Mutations in a minibinder against a Carboxydocella nucleotidyltransferase domain protein

The target was a polymerase beta nucleotidyltransferase domain-containing protein from Carboxydocella.

Target sequence: MSKESIYSLEDIKNKLEPIFRKFGLKRAAVFGSYARKEASMSSDVDLLVLLDDTFELEKYLKFEAAVKRALKKNVDILEYRCINPVMRDDILKEAIEIYGNKRQENTPGNS

Starting binder sequence: ELEEIFEEMFKEYKSMSKEEKEKFLEEAKKSGFMYSMFRGFSPRLPLEGNYLIFYDNKKEEFNLYELIDGKYVKIDSVPAEEGILELYKRFLN

Structure prediction before any mutation:
């Protein structure tokens, strides 16, 4: 039942993180209405992903199906490498990372 | 021809206000292809019929697939640097 599926970003992160790990994603972020906190019950989830070189068509289709099943919503998936330059700044400005690069090992001053 | 049309539309888009961009993108969403051309290519782009385009990150290619007997078969490809429009034009022909 998808009637009450205006997810928080934390909901989206928690639901998708196991899938991102299973499929070996490098990074993922949310953009669009969910990132702007303007989503309605009918809004798609706009998901930005960085895939590794193991993603051929069949693996990608399995990944996409798993994501859509977990959220029980339409999901628009965009690959970081395929962002149109015309919209790149607009998309990246609002994107909120939910998986990946937050674990910088050389963060100064932390010990 | 087709590249020129999109280049002009991209130029106009970049000059739009936030409100104009939102209205333009709302209208573009009525066509999955138009929306993808402005937002960017998803790892796959479904086309009319039983076709899709898939971006192969390792080979840096756009590949056109046809669904034949429940199985996707690659029927064309172009190097990514030639652009997705080159492959789309072949699909239209």
């Amino acid at each position: 039942m998808s009637k009450e599926s205006i997810y928080s970003l934390e909901d989206i992160k928690n639901k998708l993180e196991p899938i991102f790990r299973k499929f070996g994603l490098k990074r993922a972020a949310v953009f669009g209405s969910y990132a702007r906190k303007e989503a309605s019950m009918s809004s798609d989830v706009d998901l930005l992903v960085l895939l590794d070189d193991t993603f051929e068509l069949e693996k990608y289709l399995k990944f996409e199906a798993a994501v859509k099943r977990a959220l029980k919503k339409n999901v628009d998936i965009l690959e970081y490498r395929c962002i149109n330059p015309v919209m790149r700044d607009d998309i990246l400005k609002e994107a909120i990372e939910i998986y990946g690069n937050k674990r910088q090992e050389n963060t100064p001053g932390n010990s | 021809e087709l590249e020129e049309i999109f280049e002009e539309m991209f130029k106009e888009y970049k000059s739009m206000s936030k409100e104009e961009k939102e209205k333009f993108l709302e209208e573009a969403k009525k066509s999955g292809f138009m929306y993808s051309m402005f937002r960017g290519f998803s790892p796959r782009l479904p086309l009319e019929g039983n076709y899709l385009i898939f971006y192969d990150n390792k080979k840096e290619e756009f590949n056109l697939y046809e669904l034949i007997d429940g199985k996707y078969v690659k029927i064309d490809s172009v190097p990514a640097e030639e652009g997705i429009l080159e492959l789309y034009k072949r699909f239209l022909n």

All structures and binding changes described here were computational predictions rather than laboratory measurements.

Once F38->Y + F41->R was introduced into the starting binder, the predicted interaction was severely undermined. Binder F38 had lain at the edge of target N84, V86 and M87, and loop residue F41 had formed a backbone hydrogen bond with target C82. The variant could not be placed reliably. A new hydroxyl or charge may have suited this largely nonpolar area poorly, and the starting design remained the baseline.

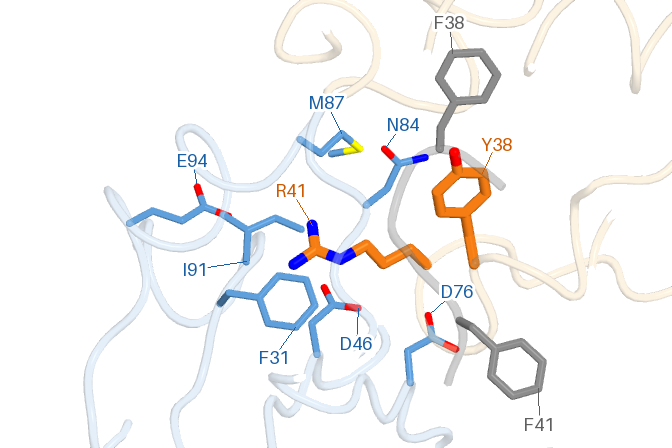
F41->R and F38->Y overlaid on the earlier pose near target F31, D76, N84 and M87, with old side chains gray, new ones orange and target residues blue. Dashes in these pictures mark polar contacts in a single prediction; the text follows the consensus of the predictions, so the two can differ.

The Y13->S + P43->F design was predicted to underperform the baseline by a wide margin. Y13, in the binder's first helix, had rested on target V86 and M87, and loop residue P43 on target L51, Y60 and E79. No dependable complex emerged. Serine removed an aromatic surface and phenylalanine replaced a compact, rigid residue, so either could have been responsible.

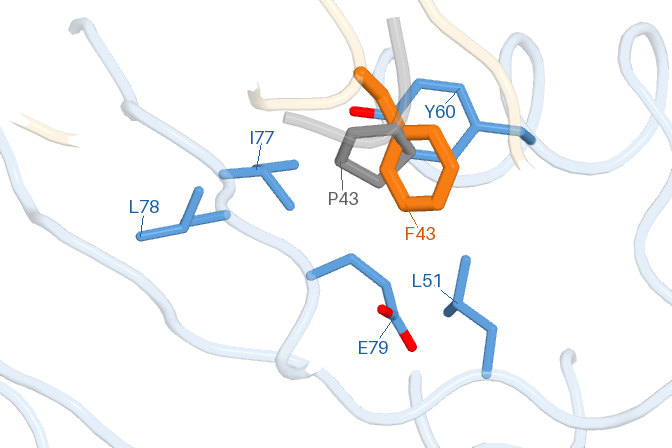
P43->F with target L51, Y60, I77, L78 and E79.

Applied to the baseline, A28->L + F41->P + L45->F favored predicted binding, and all three mutations were carried forward. Binder positions 28 (second helix) and 45 (first strand) had no stable target contact before or after. P41 gave up the backbone hydrogen bond to target C82 and only grazed L78 and C82, but binder F38 gained a backbone hydrogen bond to target N84 and settled against V86 and M87. Proline may have stiffened the loop in a useful shape, although no mutation was isolated.

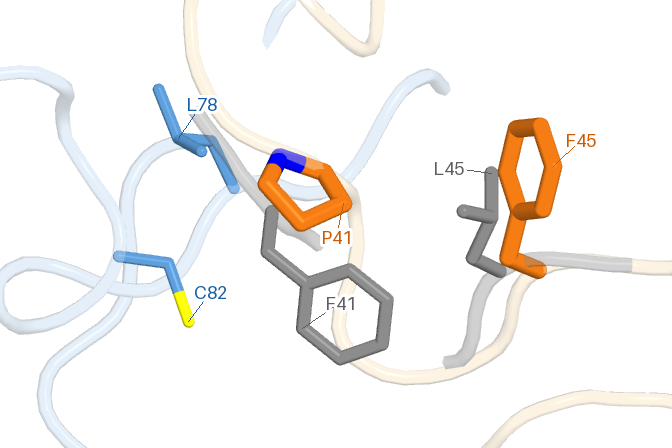
F41->P and L45->F with target L78 and C82.

The modelled interaction between the target and the R44->K variant suffered greatly. R44, in the binder's first strand, had lain against target Y60 and L61 and formed a salt bridge with E64, despite the like charge of nearby K68. Lysine kept the positive charge, yet the binding mode became uncertain. This suggested that arginine's reach and flat guanidinium group mattered beyond charge alone.

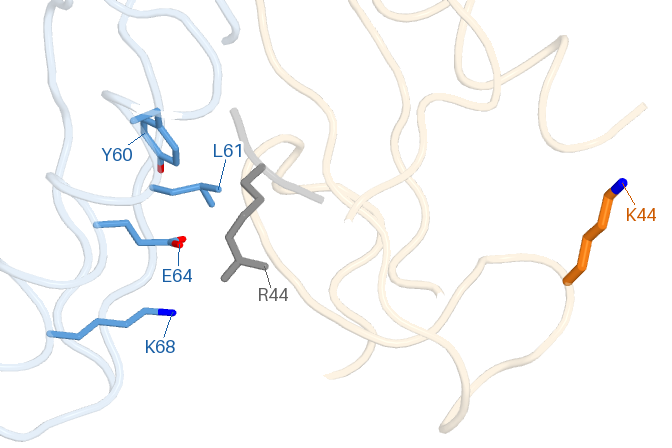
R44->K overlaid on the earlier pose, with target Y60, L61, E64 and K68.

The computed effect of F10->M + F54->A + K58->E on binding was strongly detrimental. F54, in the binder's second strand, had covered target E56, L57 and Y60, whereas alanine only brushed L57. Binder M10 still met target V86 and added N84, and binder E58 stayed against target D53, now pairing like charges. Binder M37 also lost its backbone hydrogen bond to target N84. Lost hydrophobic packing and charge repulsion were both plausible causes.

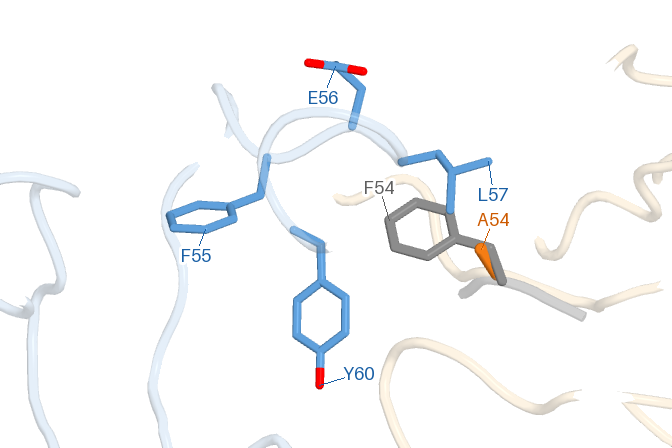
F54->A with target F55, E56, L57 and Y60.

With E82->D, recognition of the target was expected to improve, and this design became the baseline. Neither acidic side chain at this binder loop position touched the target consistently, so the contacts did not explain the gain.

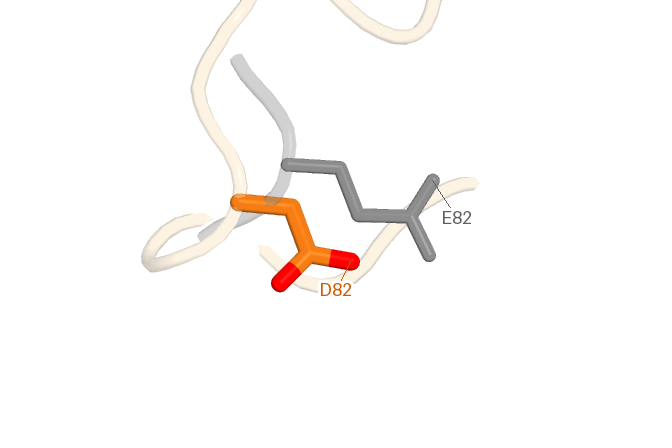
E82->D, with no target residue close enough to be drawn.

Once I68->V was made, the predicted interaction was preserved at about the baseline level. The mutation trimmed one methylene from a residue in the binder's third strand that lay off the interface in both forms. It was not retained.

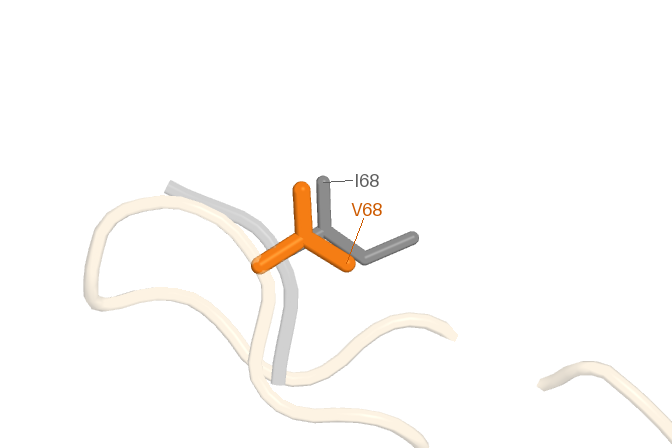
I68->V, with no target residue within drawing range.

The S42->L + F54->R design fell far below the baseline in predicted binding. Binder loop residue S42 had hydrogen-bonded to target D76 and the backbone of I77, whereas leucine could only lean on D76. Binder R54 kept contact with target Y60 and found a salt bridge to E79 and a hydrogen bond to the F55 backbone, but left E56 and L57. The binder shifted: its L52 reached target Y60 and its Y55 bonded to E79 and R81, while its F10 and Y13 lost their hold on the target's V86 and M87 patch. The new polar bonds apparently did not compensate.

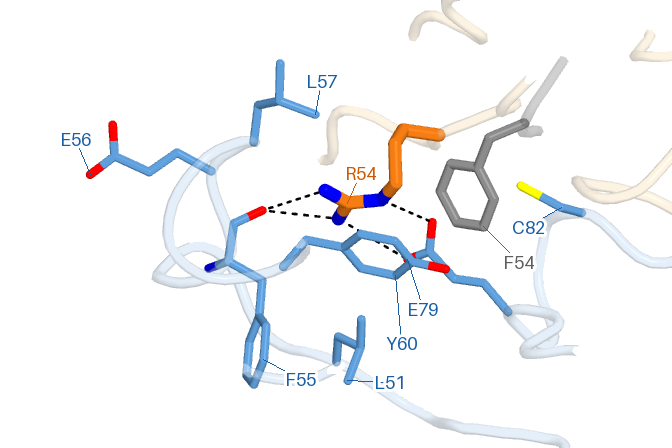
F54->R with target F55, E56, L57, Y60 and E79, the old binder overlaid on the new pose.

Applied to the baseline, F38->Q + F54->Y + K58->F heavily disfavored predicted binding and left the complex poorly defined. Glutamine replaced the binder ring that had covered target V86 and M87, tyrosine added a hydroxyl near target L57 and Y60, and phenylalanine removed a positive charge beside target D53. Each was a possible mismatch, but their effects could not be separated.

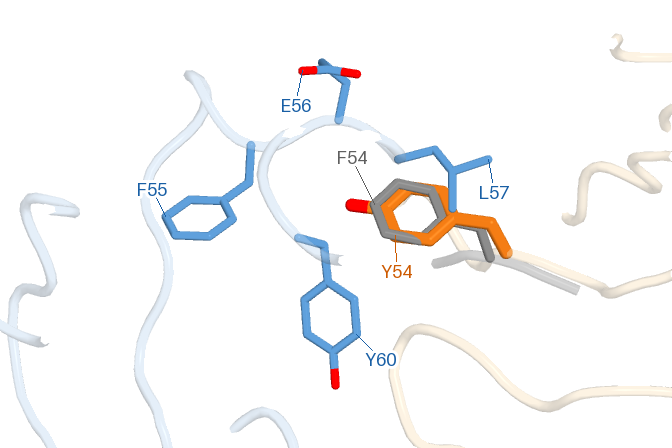
F54->Y with target F55, E56, L57 and Y60.

The predicted interaction with the M37->N + S42->L variant suffered severely, and no trustworthy arrangement was found. M37, in the binder's third helix, had bonded to target N84 through the backbone, which asparagine could in principle also do. Leucine again removed the serine hydroxyl beside target D76 and I77. Both designs containing L42 fared badly, although each carried another mutation.

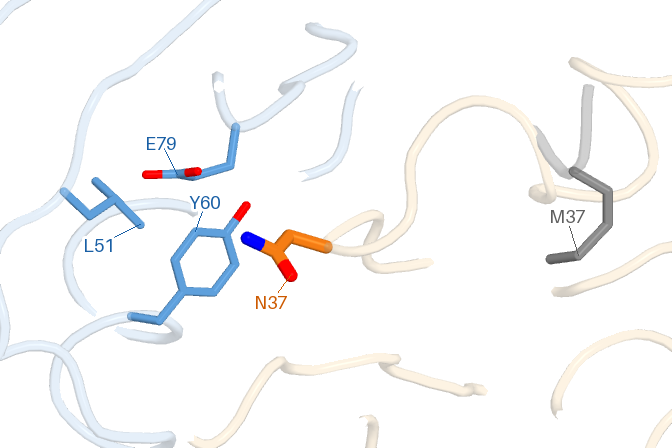
M37->N overlaid on the earlier pose, with target L51, Y60 and E79.

The effect of F10->L + F62->M + Y65->I on modelled binding was highly detrimental. Binder F10 had contacted target V86, while in the third strand F62 had skimmed target C82 and Y65 had met target L57. The variant had no well-supported position on the target. All the replacements were hydrophobic, which suggested that ring shape mattered at one or more sites, for binding or for the fold.

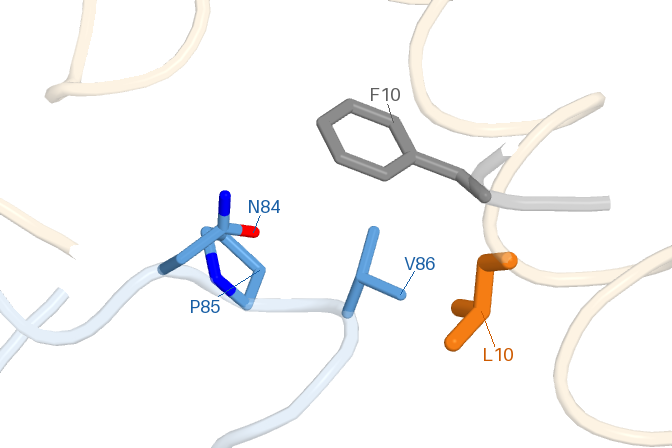
F10->L with target N84, P85 and V86.

With N63->A + I75->K, predicted recognition of the target improved, and both mutations joined the baseline. These positions, in the binder's third and fourth strands, made no lasting target contact before or after. Binder R44 did pack more closely on its salt-bridge partner, target E64, so the benefit may have been indirect.

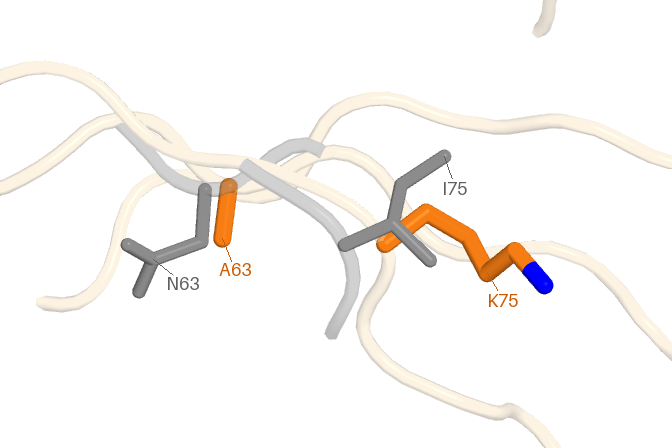
N63->A and I75->K, with no target residue near enough to be shown.

Once Y55->F was made, the computed interaction remained much as in the baseline. Both rings, in the binder's second strand, lay against target R81 and C82, and binder N57 gained a hydrogen bond to R81. The hydroxyl therefore seemed dispensable, but the baseline kept tyrosine.

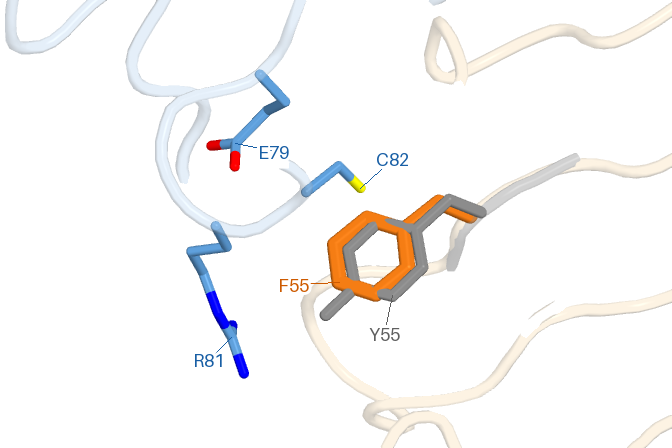
Y55->F with target E79, R81 and C82.

The L25->A + L52->M + F54->R design was predicted to underperform the baseline greatly, and its placement was unreliable. L25, in the binder's second helix, had contacted target M87, and binder L52 had lightly touched target L57. Alanine shortened the first of these side chains, while arginine again put a charge where F54 had covered target L57 and Y60. Hydrophobic contact may thus have been weakened at both patches.

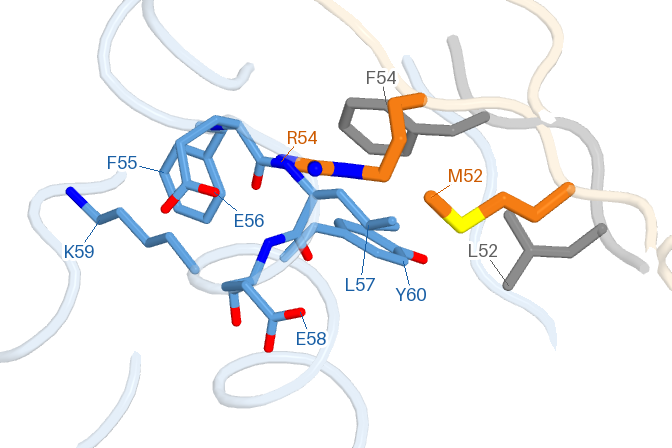
F54->R and L52->M overlaid on the earlier pose, with target F55, E56, L57 and Y60.

Applied to the baseline, P41->F + F45->L + A63->N, which restored three starting residues, strongly disfavored predicted binding. Binder F41 only skirted target L78, E79 and C82 without recovering its backbone hydrogen bond, and positions 45 and 63 stayed off the interface. Binder P43 traded target I77 for L51, binder N57 bonded to target D53 instead of the L51 backbone, and binder R44 lost its close packing on target E64. At least one of P41, F45 and A63 therefore appeared to help position the contacting residues.

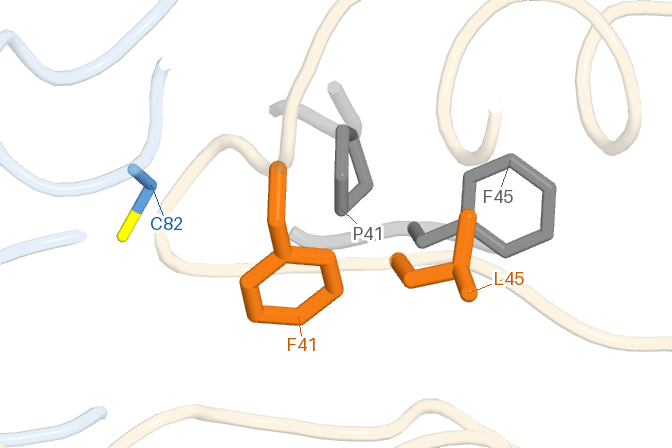
P41->F and F45->L with target C82.

The predicted interaction between the target and the F54->W variant suffered, though less than in the other unfavorable designs. Tryptophan touched the same target residues as phenylalanine, E56, L57 and Y60, so the contacts did not account for the decline. The larger ring may simply have fitted less well.

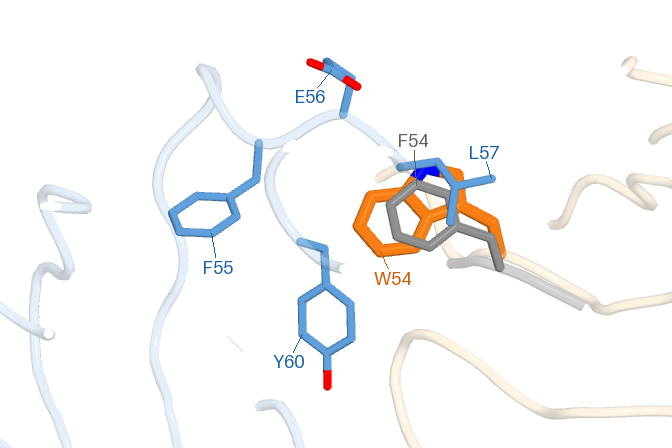
F54->W with target F55, E56, L57 and Y60.

The predicted effect of F38->Y + N57->S + Y72->Q was strongly detrimental, with no credible binding geometry. Binder F38 had covered target V86 and M87, loop residue N57 had bonded to the target L51 backbone and touched R81, and fourth-strand Y72 had rested on target L57 and L61. Serine may have been too short for that bond, and the other mutations added polarity at hydrophobic contacts.

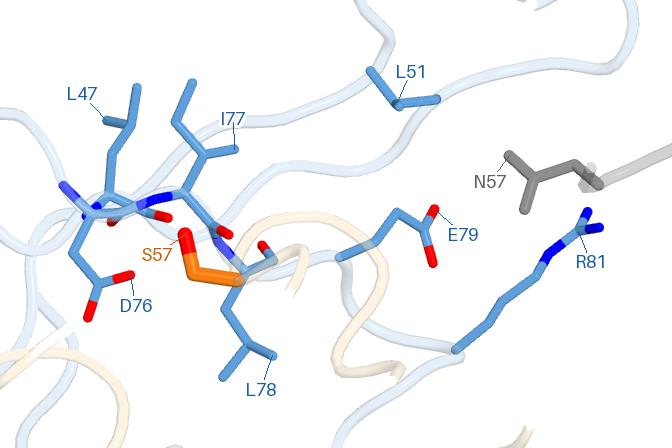
N57->S overlaid on the earlier pose, with target L51, E79 and R81.

With M37->H + G40->W + N57->F, recognition was expected to deteriorate sharply, and the complex could not be modelled with confidence. Binder M37 had bonded to target N84, and loop residue G40 had sat close to target L78, C82 and N84, where tryptophan may have lacked room. Phenylalanine also lacked the amide with which binder N57 could bond to the target L51 backbone.

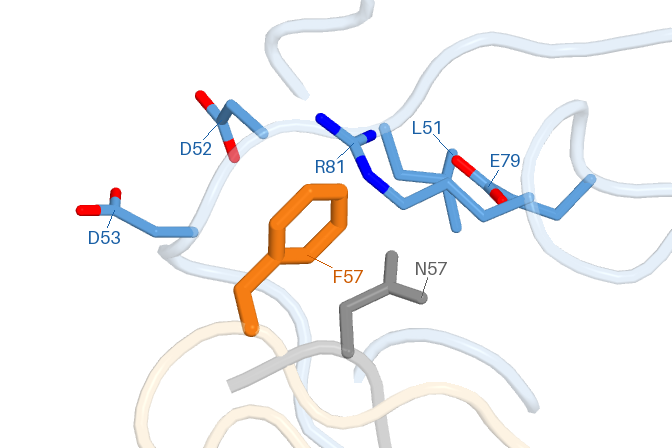
N57->F with target L51, D52, D53, E79 and R81.

Once R39->D + P41->Q + F54->T was made, the predicted interaction was greatly undermined and no clear pose remained. R39, in the binder's third helix, had formed a salt bridge with target D76, lain along L78 and M87, and made a backbone hydrogen bond with N84. Aspartate reversed that charge and probably repelled D76, although the loss of the binder's loop proline and of its ring over target L57 and Y60 may also have contributed.

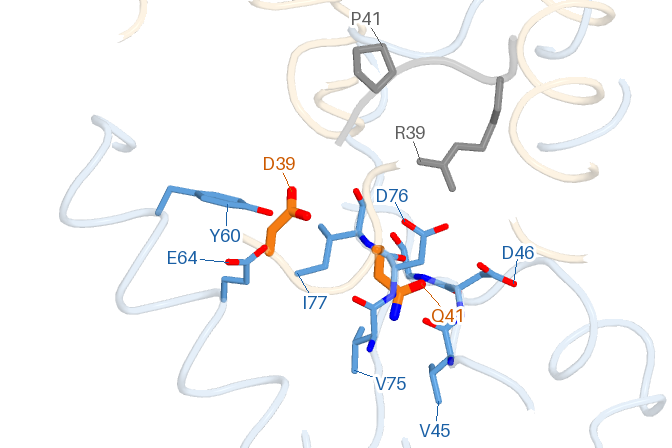
R39->D and P41->Q overlaid on the earlier pose, with target D46, Y60, E64, D76 and I77.

The best design carried A28->L + F41->P + L45->F + N63->A + I75->K + E82->D. It was predicted to bind far better than the starting design, with a confidently modelled interface.

Final binder sequence: ELEEIFEEMFKEYKSMSKEEKEKFLEELKKSGFMYSMFRGPSPRFPLEGNYLIFYDNKKEEFALYELIDGKYVKKDSVPAEDGILELYKRFLN

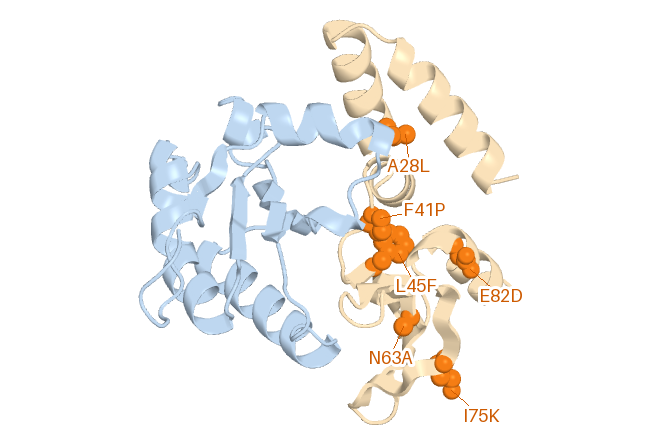
The final complex, with the target pale blue, the binder pale orange and side chains that differ from the start as orange spheres.

Overall, the predictions favored nonpolar coverage of two target patches. Binder F10, Y13, L25 and F38, with K14 alongside, covered target V86 and M87, while binder F54, Y65 and Y72 met the patch formed by target L57, Y60 and L61. Around these, binder R44 paired with target E64, R39 with D76 and K21 with D90. Binder residues 37 to 39 made backbone hydrogen bonds to target N84, binder N57 bonded to the target L51 backbone, and either tyrosine or phenylalanine at binder position 55 served against target R81 and C82.

The clearest predicted preferences were for arginine over lysine at binder position 44 and phenylalanine over tryptophan at 54. Evidence from combined mutations also argued against smaller or polar residues at the hydrophobic patches, bulky residues at binder positions 40 to 43, and acidic residues facing target D53 or D76. The predicted gains came from keeping the main contacting side chains and changing residues at the edge of the interface or away from it.